# Mutating an antibody Fv against an XRE family regulator

A largely helical surface that mixes acidic, basic and nonpolar side chains poses a chemical problem: a binder must cover the nonpolar groups while replacing the water it strips from the polar ones. Such a site was addressed here on a DNA-binding XRE family transcriptional regulator from an unclassified Sphingomonas, of which the sequence may represent one domain. All structures and effects on binding were computed rather than measured.

Target sequence: MILIVRGATGNIAVDATAMDVRQRLGQNIRRLRRARGLAQEKFALQFGIDRTYVSGIERGARNPTVTIVQRFADALEVPIAELFAEHE

Starting Fv: VH: EVQLVESGGGLVQPGGSLRLSCAASGFTISDYIMSWVRQAPGKGLEWVSVIKNSGTINYADSVKGRFTISRHNSKNTLYLQMNSLRAEDTAVYYCARNYLGIIVWGQGTTVTVSS VL: DIVMTQSPSFLSASVGDRVTITCRASQGVDSFYLAWYQQKPGKAPKLLIYAASKLASGVPSRFSGSGSGTEFTLTISSLQPEDFATYYCQQHNLQIPWTFGQGTKLEIK

Predicted complex (target, then binder):
Amino acid sequence: MILIVRGATGNIAVDATAMDVRQRLGQNIRRLRRARGLAQEKFALQFGIDRTYVSGIERGARNPTVTIVQRFADALEVPIAELFAEHE
Amino acid sequence: EVQLVESGGGLVQPGGSLRLSCAASGFTISDYIMSWVRQAPGKGLEWVSVIKNSGTINYADSVKGRFTISRHNSKNTLYLQMNSLRAEDTAVYYCARNYLGIIVWGQGTTVTVSS
Amino acid sequence: DIVMTQSPSFLSASVGDRVTITCRASQGVDSFYLAWYQQKPGKAPKLLIYAASKLASGVPSRFSGSGSGTEFTLTISSLQPEDFATYYCQQHNLQIPWTFGQGTKLEIK
Repeated sequence: MILIVRGATGNIAVDATAMDVRQRLGQNIRRLRRARGLAQEKFALQFGIDRTYVSGIERGARNPTVTIVQRFADALEVPIAELFAEHE
Repeated sequence: EVQLVESGGGLVQPGGSLRLSCAASGFTISDYIMSWVRQAPGKGLEWVSVIKNSGTINYADSVKGRFTISRHNSKNTLYLQMNSLRAEDTAVYYCARNYLGIIVWGQGTTVTVSS
Repeated sequence: DIVMTQSPSFLSASVGDRVTITCRASQGVDSFYLAWYQQKPGKAPKLLIYAASKLASGVPSRFSGSGSGTEFTLTISSLQPEDFATYYCQQHNLQIPWTFGQGTKLEIK
């Protein structure tokens, strides 16, 4: 497992264990949302949250509060721990 | 395996109280959206209450103020406290768990409200 | 509240028939939160379809679901004797209350 190494072209990662927890959260939310056929815009509307904020979370660019993460878990009907599962 | 076993149903007079229990096994109830659904004799299904991952609780208007959903995490048990019972509360009460849009049901416990 | 209305309320059909049950919502429902159940007398409901079109584990492939928005359909492509039951649609959107259709009783001739 290799750490994420910052290079001239940005954050190029070759090692999953170096992935930021925000990136892991975002990837799990996107995967579960897409598996259920939920568009990002419609998903955001269910929370009363700006869709650019949801997009930022899914890209790992945002650090949502724990209560926001719980609301995602509720919307996706999964345990909160599943949003942080190491996978892929 | 995931199992939900309801208990605590019985015959009660109008205005009385009962507490239903739903013992869960194969998963931790505090991690999941849990709900109660009822079915009056010969009638369709009616949602009663939900407790979500976040702890958010909602009730059907027909039971609001009279019923209380709760859980005891160390016992892995969901409860429905039913007060001020009415004849129209007569039903089979099911406990249910939501996971990824999949709903698993218990076998139900029967509540009869009759004078 | 989102009212779910099923049609027909009662259906009689022969083994081998293609059967279609419709569920109409009073407001748009995300397919993600739309489910279909089968209930036999004296038994708890059994999930058939979730997310409007996804087949639940262990459910025969003759069952299928479709639709979006305000109209959803459960189809049995070739009716079998064991399909005698009452069928319910349900929406479980985050915005409460969750509601069921009134049910469709299917009788096998």

Numbering is sequential along each chain. Binder residues are marked VH or VL, and unmarked residues belong to the target. Each design was built on, and compared with, the working design, meaning the best obtained up to that point.

## 1. VL p.Tyr33Phe

VL Tyr33, in CDR-L1, packed against Gln46 and hydrogen-bonded to both that residue and the backbone of Ala75. With phenylalanine in its place, the design ranked far worse. No reliable binding pose emerged, but since the mutation removed only a hydroxyl group, the hydrogen bonds made by that group were probably important.

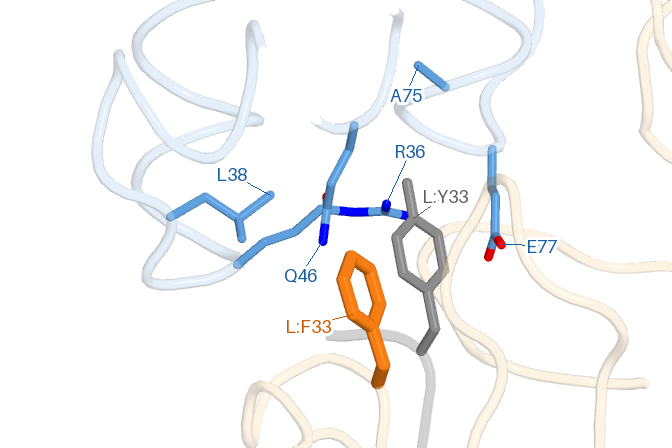
VL p.Tyr33Phe is shown with Gln46 and Ala75, with the old side chain in gray, the new one in orange and target residues in blue. In every panel, a dashed line is a polar contact in that particular model; the text follows the consensus of the predictions, so the two can differ.

## 2. VL p.Phe32Arg and p.Asn93Gln

These mutations replaced VL Phe32, which lay against Arg36, Leu38 and Leu76, and VL Asn93 of CDR-L3, which only grazed Gln46. Predicted affinity fell sharply, and the Fv could not be placed with confidence. Arginine would seem a poor match for two leucines and another arginine, although neither mutation was tested alone.

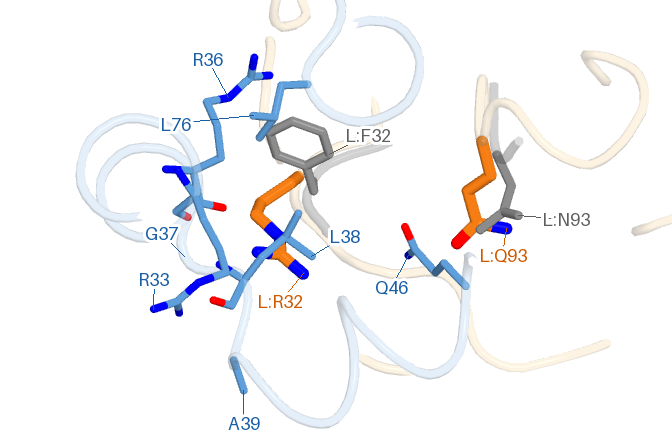
VL p.Phe32Arg and p.Asn93Gln are overlaid on the earlier pose with Arg36, Leu38, Gln46 and Leu76.

## 3. VH p.Asn53Lys

In CDR-H2, VH Asn53 hydrogen-bonded to Asp74 through both its backbone and its side chain, and also to the backbone of Val78. The lysine variant was expected to be a much weaker binder. Its pose was uncertain. Although lysine complements aspartate in charge, it was probably too long to reproduce the bonds of a compact amide.

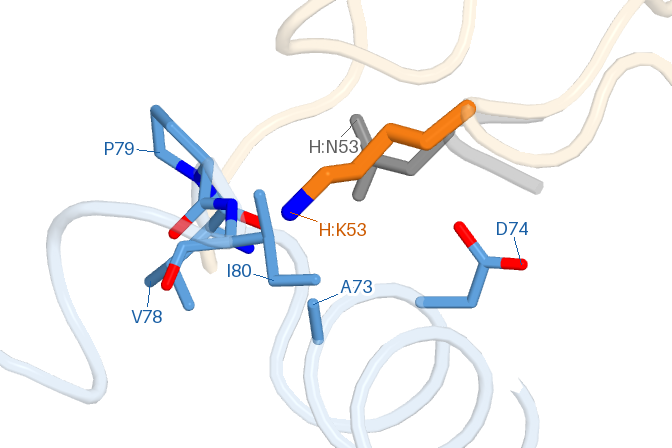
VH p.Asn53Lys is superimposed on the earlier pose beside Asp74 and Val78.

## 4. VH p.Tyr99Asp

VH Tyr99, in CDR-H3, rested on Val78, Pro79 and Glu82 and formed a hydrogen bond with the glutamate. Substituting aspartate caused a large drop in predicted affinity and left no dependable model of the complex. The likely cost was the loss of a ring that covered the nonpolar pair while presenting a hydroxyl to Glu82, perhaps compounded by repulsion between the two acids.

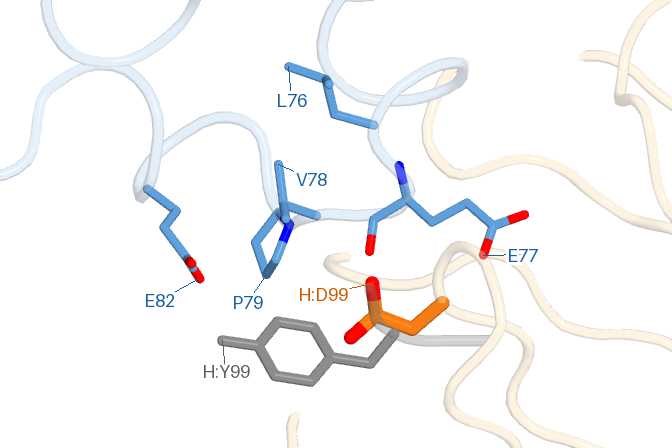
VH p.Tyr99Asp is laid onto the earlier pose near Val78, Pro79 and Glu82.

## 5. VH p.Asn53Glu

Glutamate was next placed at VH Asn53, the hydrogen-bonding partner of Asp74 and the Val78 backbone. This design ranked far worse, again without a trustworthy pose. Longer side chains of both charges had now fared badly, which suggested that the position depended on the size and bonding geometry of asparagine.

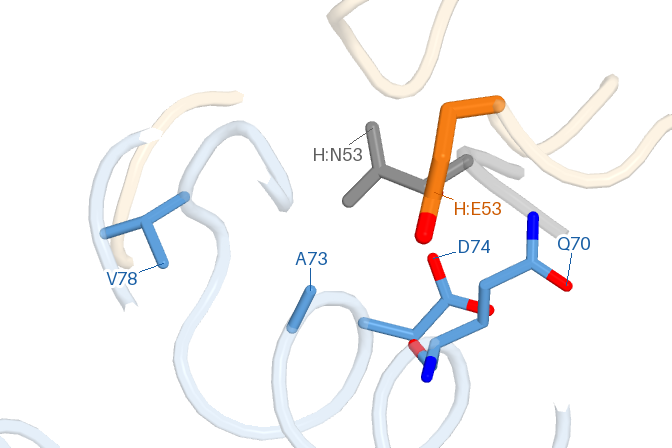
VH p.Asn53Glu is overlaid on the earlier pose beside Asp74 and Val78.

## 6. VL p.Phe32Leu and p.Tyr33Ser

Two adjacent rings were removed together: VL Phe32 from Arg36, Leu38 and Leu76, and VL Tyr33 from Gln46 and Ala75. The result was expected to be a weaker binder, and its placement was uncertain. Leucine offers less surface, and the serine hydroxyl probably could not reach as far as that of tyrosine, but their contributions could not be separated.

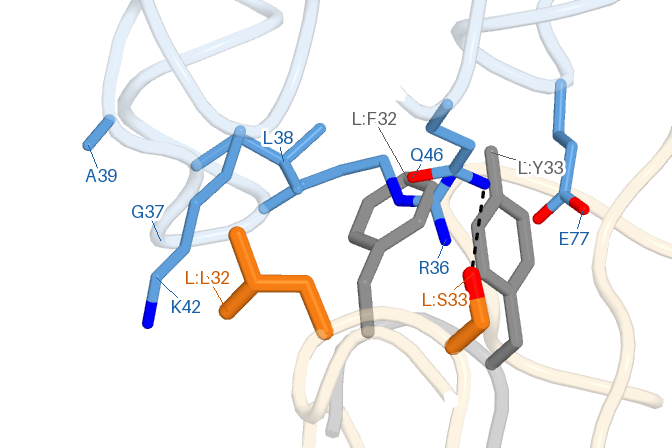
VL p.Phe32Leu and p.Tyr33Ser are shown with Arg36, Leu38 and Gln46.

## 7. VH p.Lys52Tyr and p.Thr56Ser

Of these two CDR-H2 residues, VH Lys52 packed against Asp74, whereas VH Thr56 had no persistent contact with the target. Predicted affinity rose, and the double mutant became the working design. VH Tyr52 also packed against Asp74, VH Ser56 made no stable contact, and VL Phe32 lost its contact with Leu76. These changes did not explain the gain. A rigid ring may have packed better than a flexible lysine, but neither mutation could be credited individually.

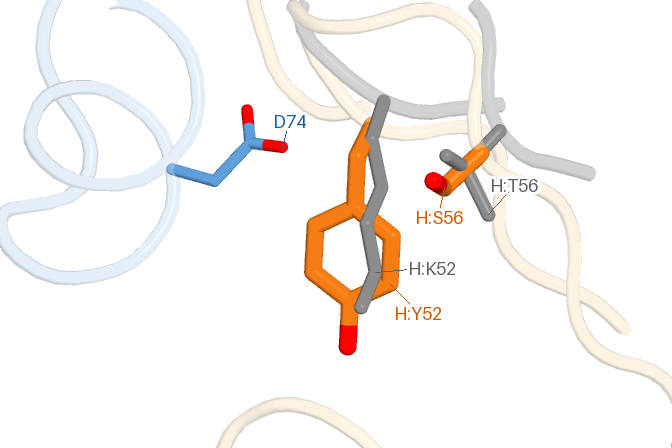
VH p.Lys52Tyr and p.Thr56Ser are shown with Asp74.

## 8. VH p.Tyr32Leu

VH Tyr32 of CDR-H1 lay against Pro79. Its replacement by leucine ranked worse, even though the leucine touched Val78 as well as Pro79. The contacts alone did not account for the decline; one possibility is that a flat aromatic face suited the proline ring better than a branched side chain did.

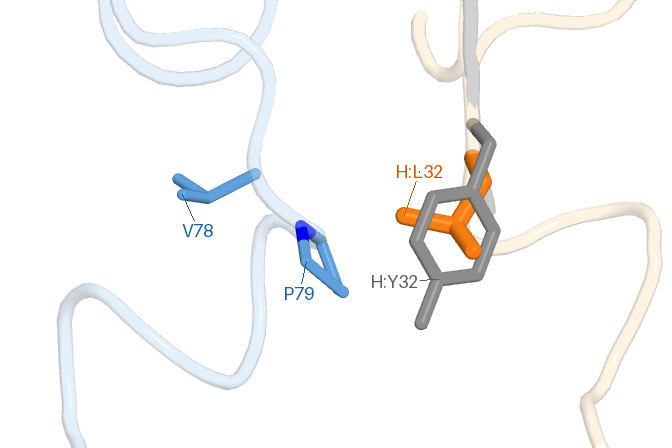
VH p.Tyr32Leu is shown next to Val78 and Pro79.

## 9. VH p.Tyr52Asn and p.Tyr99Arg

This design changed VH Tyr52, which packed against Asp74, and VH Tyr99, which covered Val78 and Pro79 and bonded to Glu82. A far weaker binder was predicted, with no well-defined pose. Arginine might in principle have paired with Glu82, yet the result was consistent with the need for a ring inferred from design 4. The mutation at VH position 52 could also have been responsible.

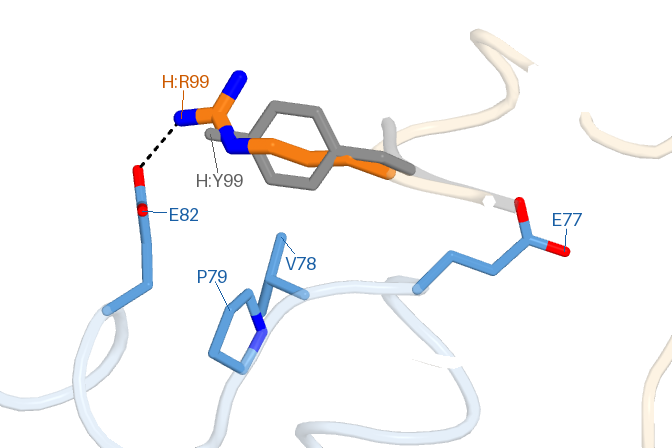
VH p.Tyr99Arg is shown with Val78, Pro79 and Glu82.

## 10. VL p.Tyr33His and p.Gln95Ile

Here VL Tyr33, hydrogen-bonded to Gln46 and the Ala75 backbone, was mutated along with VL Gln95 of CDR-L3, which merely brushed Gln46. Predicted affinity fell steeply. VL Ile95 packed against Gln46, but VL His33 made only glancing contact with Arg36 and Gln46 and formed neither hydrogen bond. Histidine was probably too short, in keeping with design 1, although the isoleucine may have contributed.

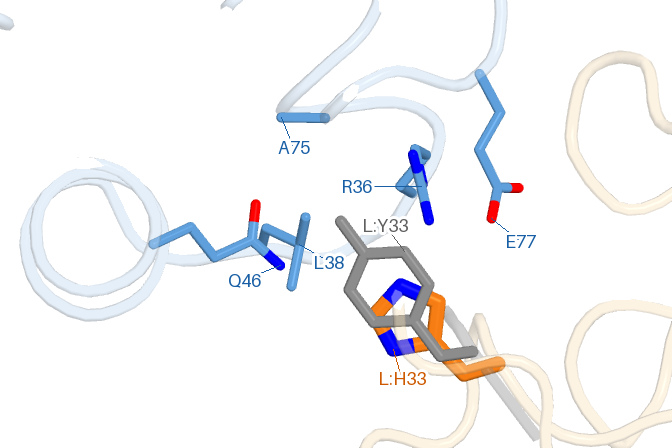
VL p.Tyr33His is shown with Arg36, Gln46 and Ala75.

## 11. VL p.His92Phe

VL His92, in CDR-L3, formed a hydrogen bond with Glu77. Phenylalanine at this position ranked far worse and gave no credible pose. Its ring has no polar group, so it may have left the carboxylate of Glu77 shielded from water and short of a partner.

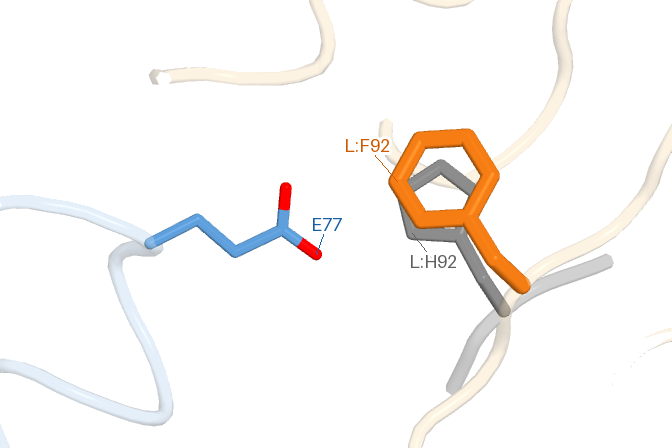
VL p.His92Phe is shown beside Glu77.

## 12. VH p.Leu100Arg

VH Leu100, in CDR-H3, packed against Arg36 and Val78 and shared a backbone-to-backbone hydrogen bond with Glu77. The arginine variant was expected to be a stronger binder and was adopted as the working design. VH Arg100 kept the backbone bond, packed against Leu32 and Val78, and formed a salt bridge with Glu82, while VL Phe32 regained Leu76. Its aliphatic stem apparently stood in for leucine, and the new ion pair seemed to outweigh the nearby positive charge of Arg31.

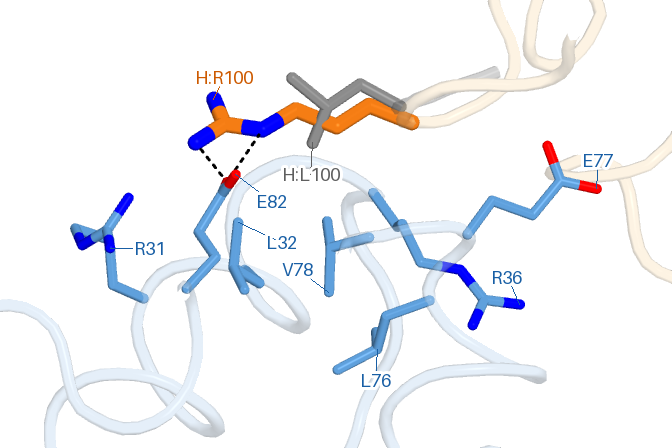
VH p.Leu100Arg is shown with Arg31, Leu32, Val78 and Glu82.

## 13. VL p.Asp30Val

VL Asp30 of CDR-L1, which hydrogen-bonded to Gln46, was changed to valine. There was a large fall in predicted affinity. The valine packed against Leu38 with no bond to Gln46, and VH Arg100 lost its contact with Leu32. The added nonpolar contact apparently did not compensate for removing a polar residue from this loop.

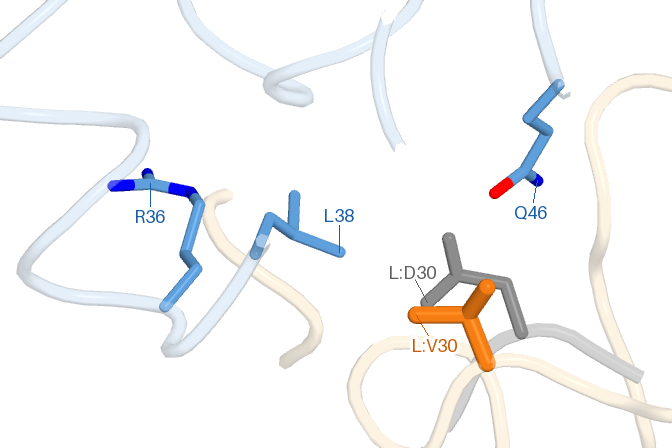
VL p.Asp30Val is shown with Leu38 and Gln46.

## 14. VL p.Gln95Asp

In the working design at this stage, VL Gln95 had no lasting contact with the target. With aspartate there, the design ranked better and was carried forward. VL Asp95 formed a salt bridge with Arg71, and VL Leu94 gained packing against Gln46. The new ion pair was the likeliest source of the improvement, which came despite the loss of VH Asn98 packing against Glu77 and of the hydrogen bond between VL Asp30 and Gln46.

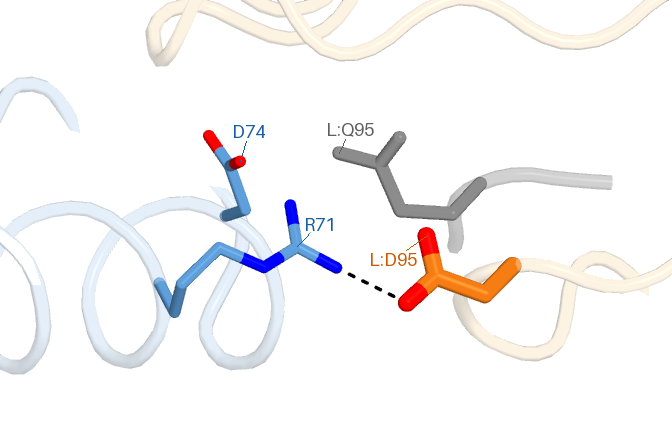
VL p.Gln95Asp is shown with Arg71 and Asp74.

## 15. VL p.Asp30Val

Valine was introduced again at VL Asp30, which now only skimmed Leu38 and Lys42. The variant was expected to be a much weaker binder. The valine packed against Leu38 and Gln46, and VL Asn93 gained a hydrogen bond to Gln46. However, VL Tyr33 lost its own bond to Gln46, VH Ile33 lost its packing against Asp74, and VH Arg100 again parted from Leu32. Because the aspartate had no bond to Gln46 in this background, that bond could not explain both valine results. Aspartate may instead have supported the loop's conformation or complemented the nearby positive charge.

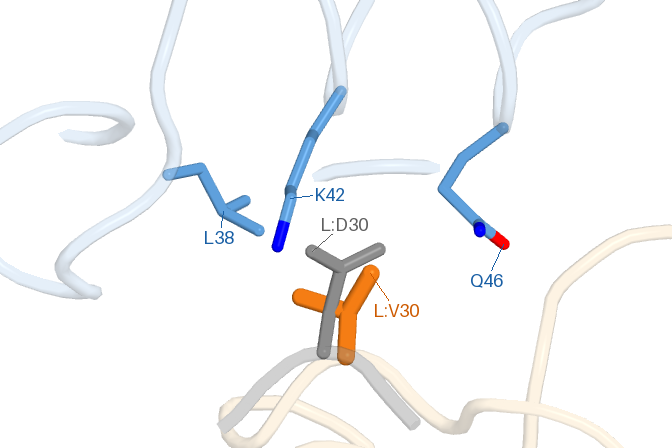
VL p.Asp30Val is shown with Leu38, Lys42 and Gln46.

## The resulting design and the requirements of the site

Design 14 was the best overall. It combined VH p.Lys52Tyr, p.Thr56Ser and p.Leu100Arg with VL p.Gln95Asp, ranked far better than the starting Fv, and had a confidently predicted interface.

Final Fv: VH: EVQLVESGGGLVQPGGSLRLSCAASGFTISDYIMSWVRQAPGKGLEWVSVIYNSGSINYADSVKGRFTISRHNSKNTLYLQMNSLRAEDTAVYYCARNYRGIIVWGQGTTVTVSS VL: DIVMTQSPSFLSASVGDRVTITCRASQGVDSFYLAWYQQKPGKAPKLLIYAASKLASGVPSRFSGSGSGTEFTLTISSLQPEDFATYYCQQHNLDIPWTFGQGTKLEIK

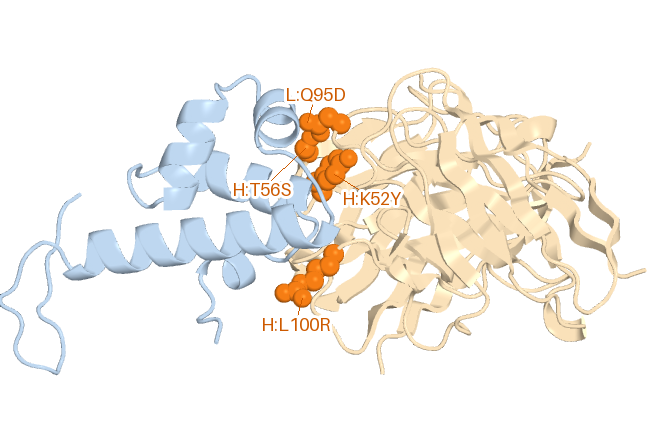
The final complex is shown with the target in pale blue, the binder in pale orange and the side chains that differ from the start as orange spheres.

Across the central stretch from Asp74 to Glu82, the predictions favored short, well-placed polar groups alongside aromatic packing. These were asparagine at VH 53 for Asp74 and the Val78 backbone, histidine at VL 92 for Glu77, and tyrosines at VH 32 and VH 99 over Pro79. On the adjoining surface they favored tyrosine at VL 33, whose hydroxyl could reach Gln46 and Ala75, and retention of aspartate at VL 30. Phenylalanine at VL 32 and tyrosine at VH 52 also belonged to the best design, although neither was tested in isolation.

Added charge was favored where it found a partner without sacrificing an existing interaction of importance, as with arginine at VH 100 for Glu82 and aspartate at VL 95 for Arg71. The changes to avoid, on these predictions, were long charged residues at VH 53, the removal of interface rings, and nonpolar replacements at VL 30, VL 33 and VL 92, even where such a replacement added packing.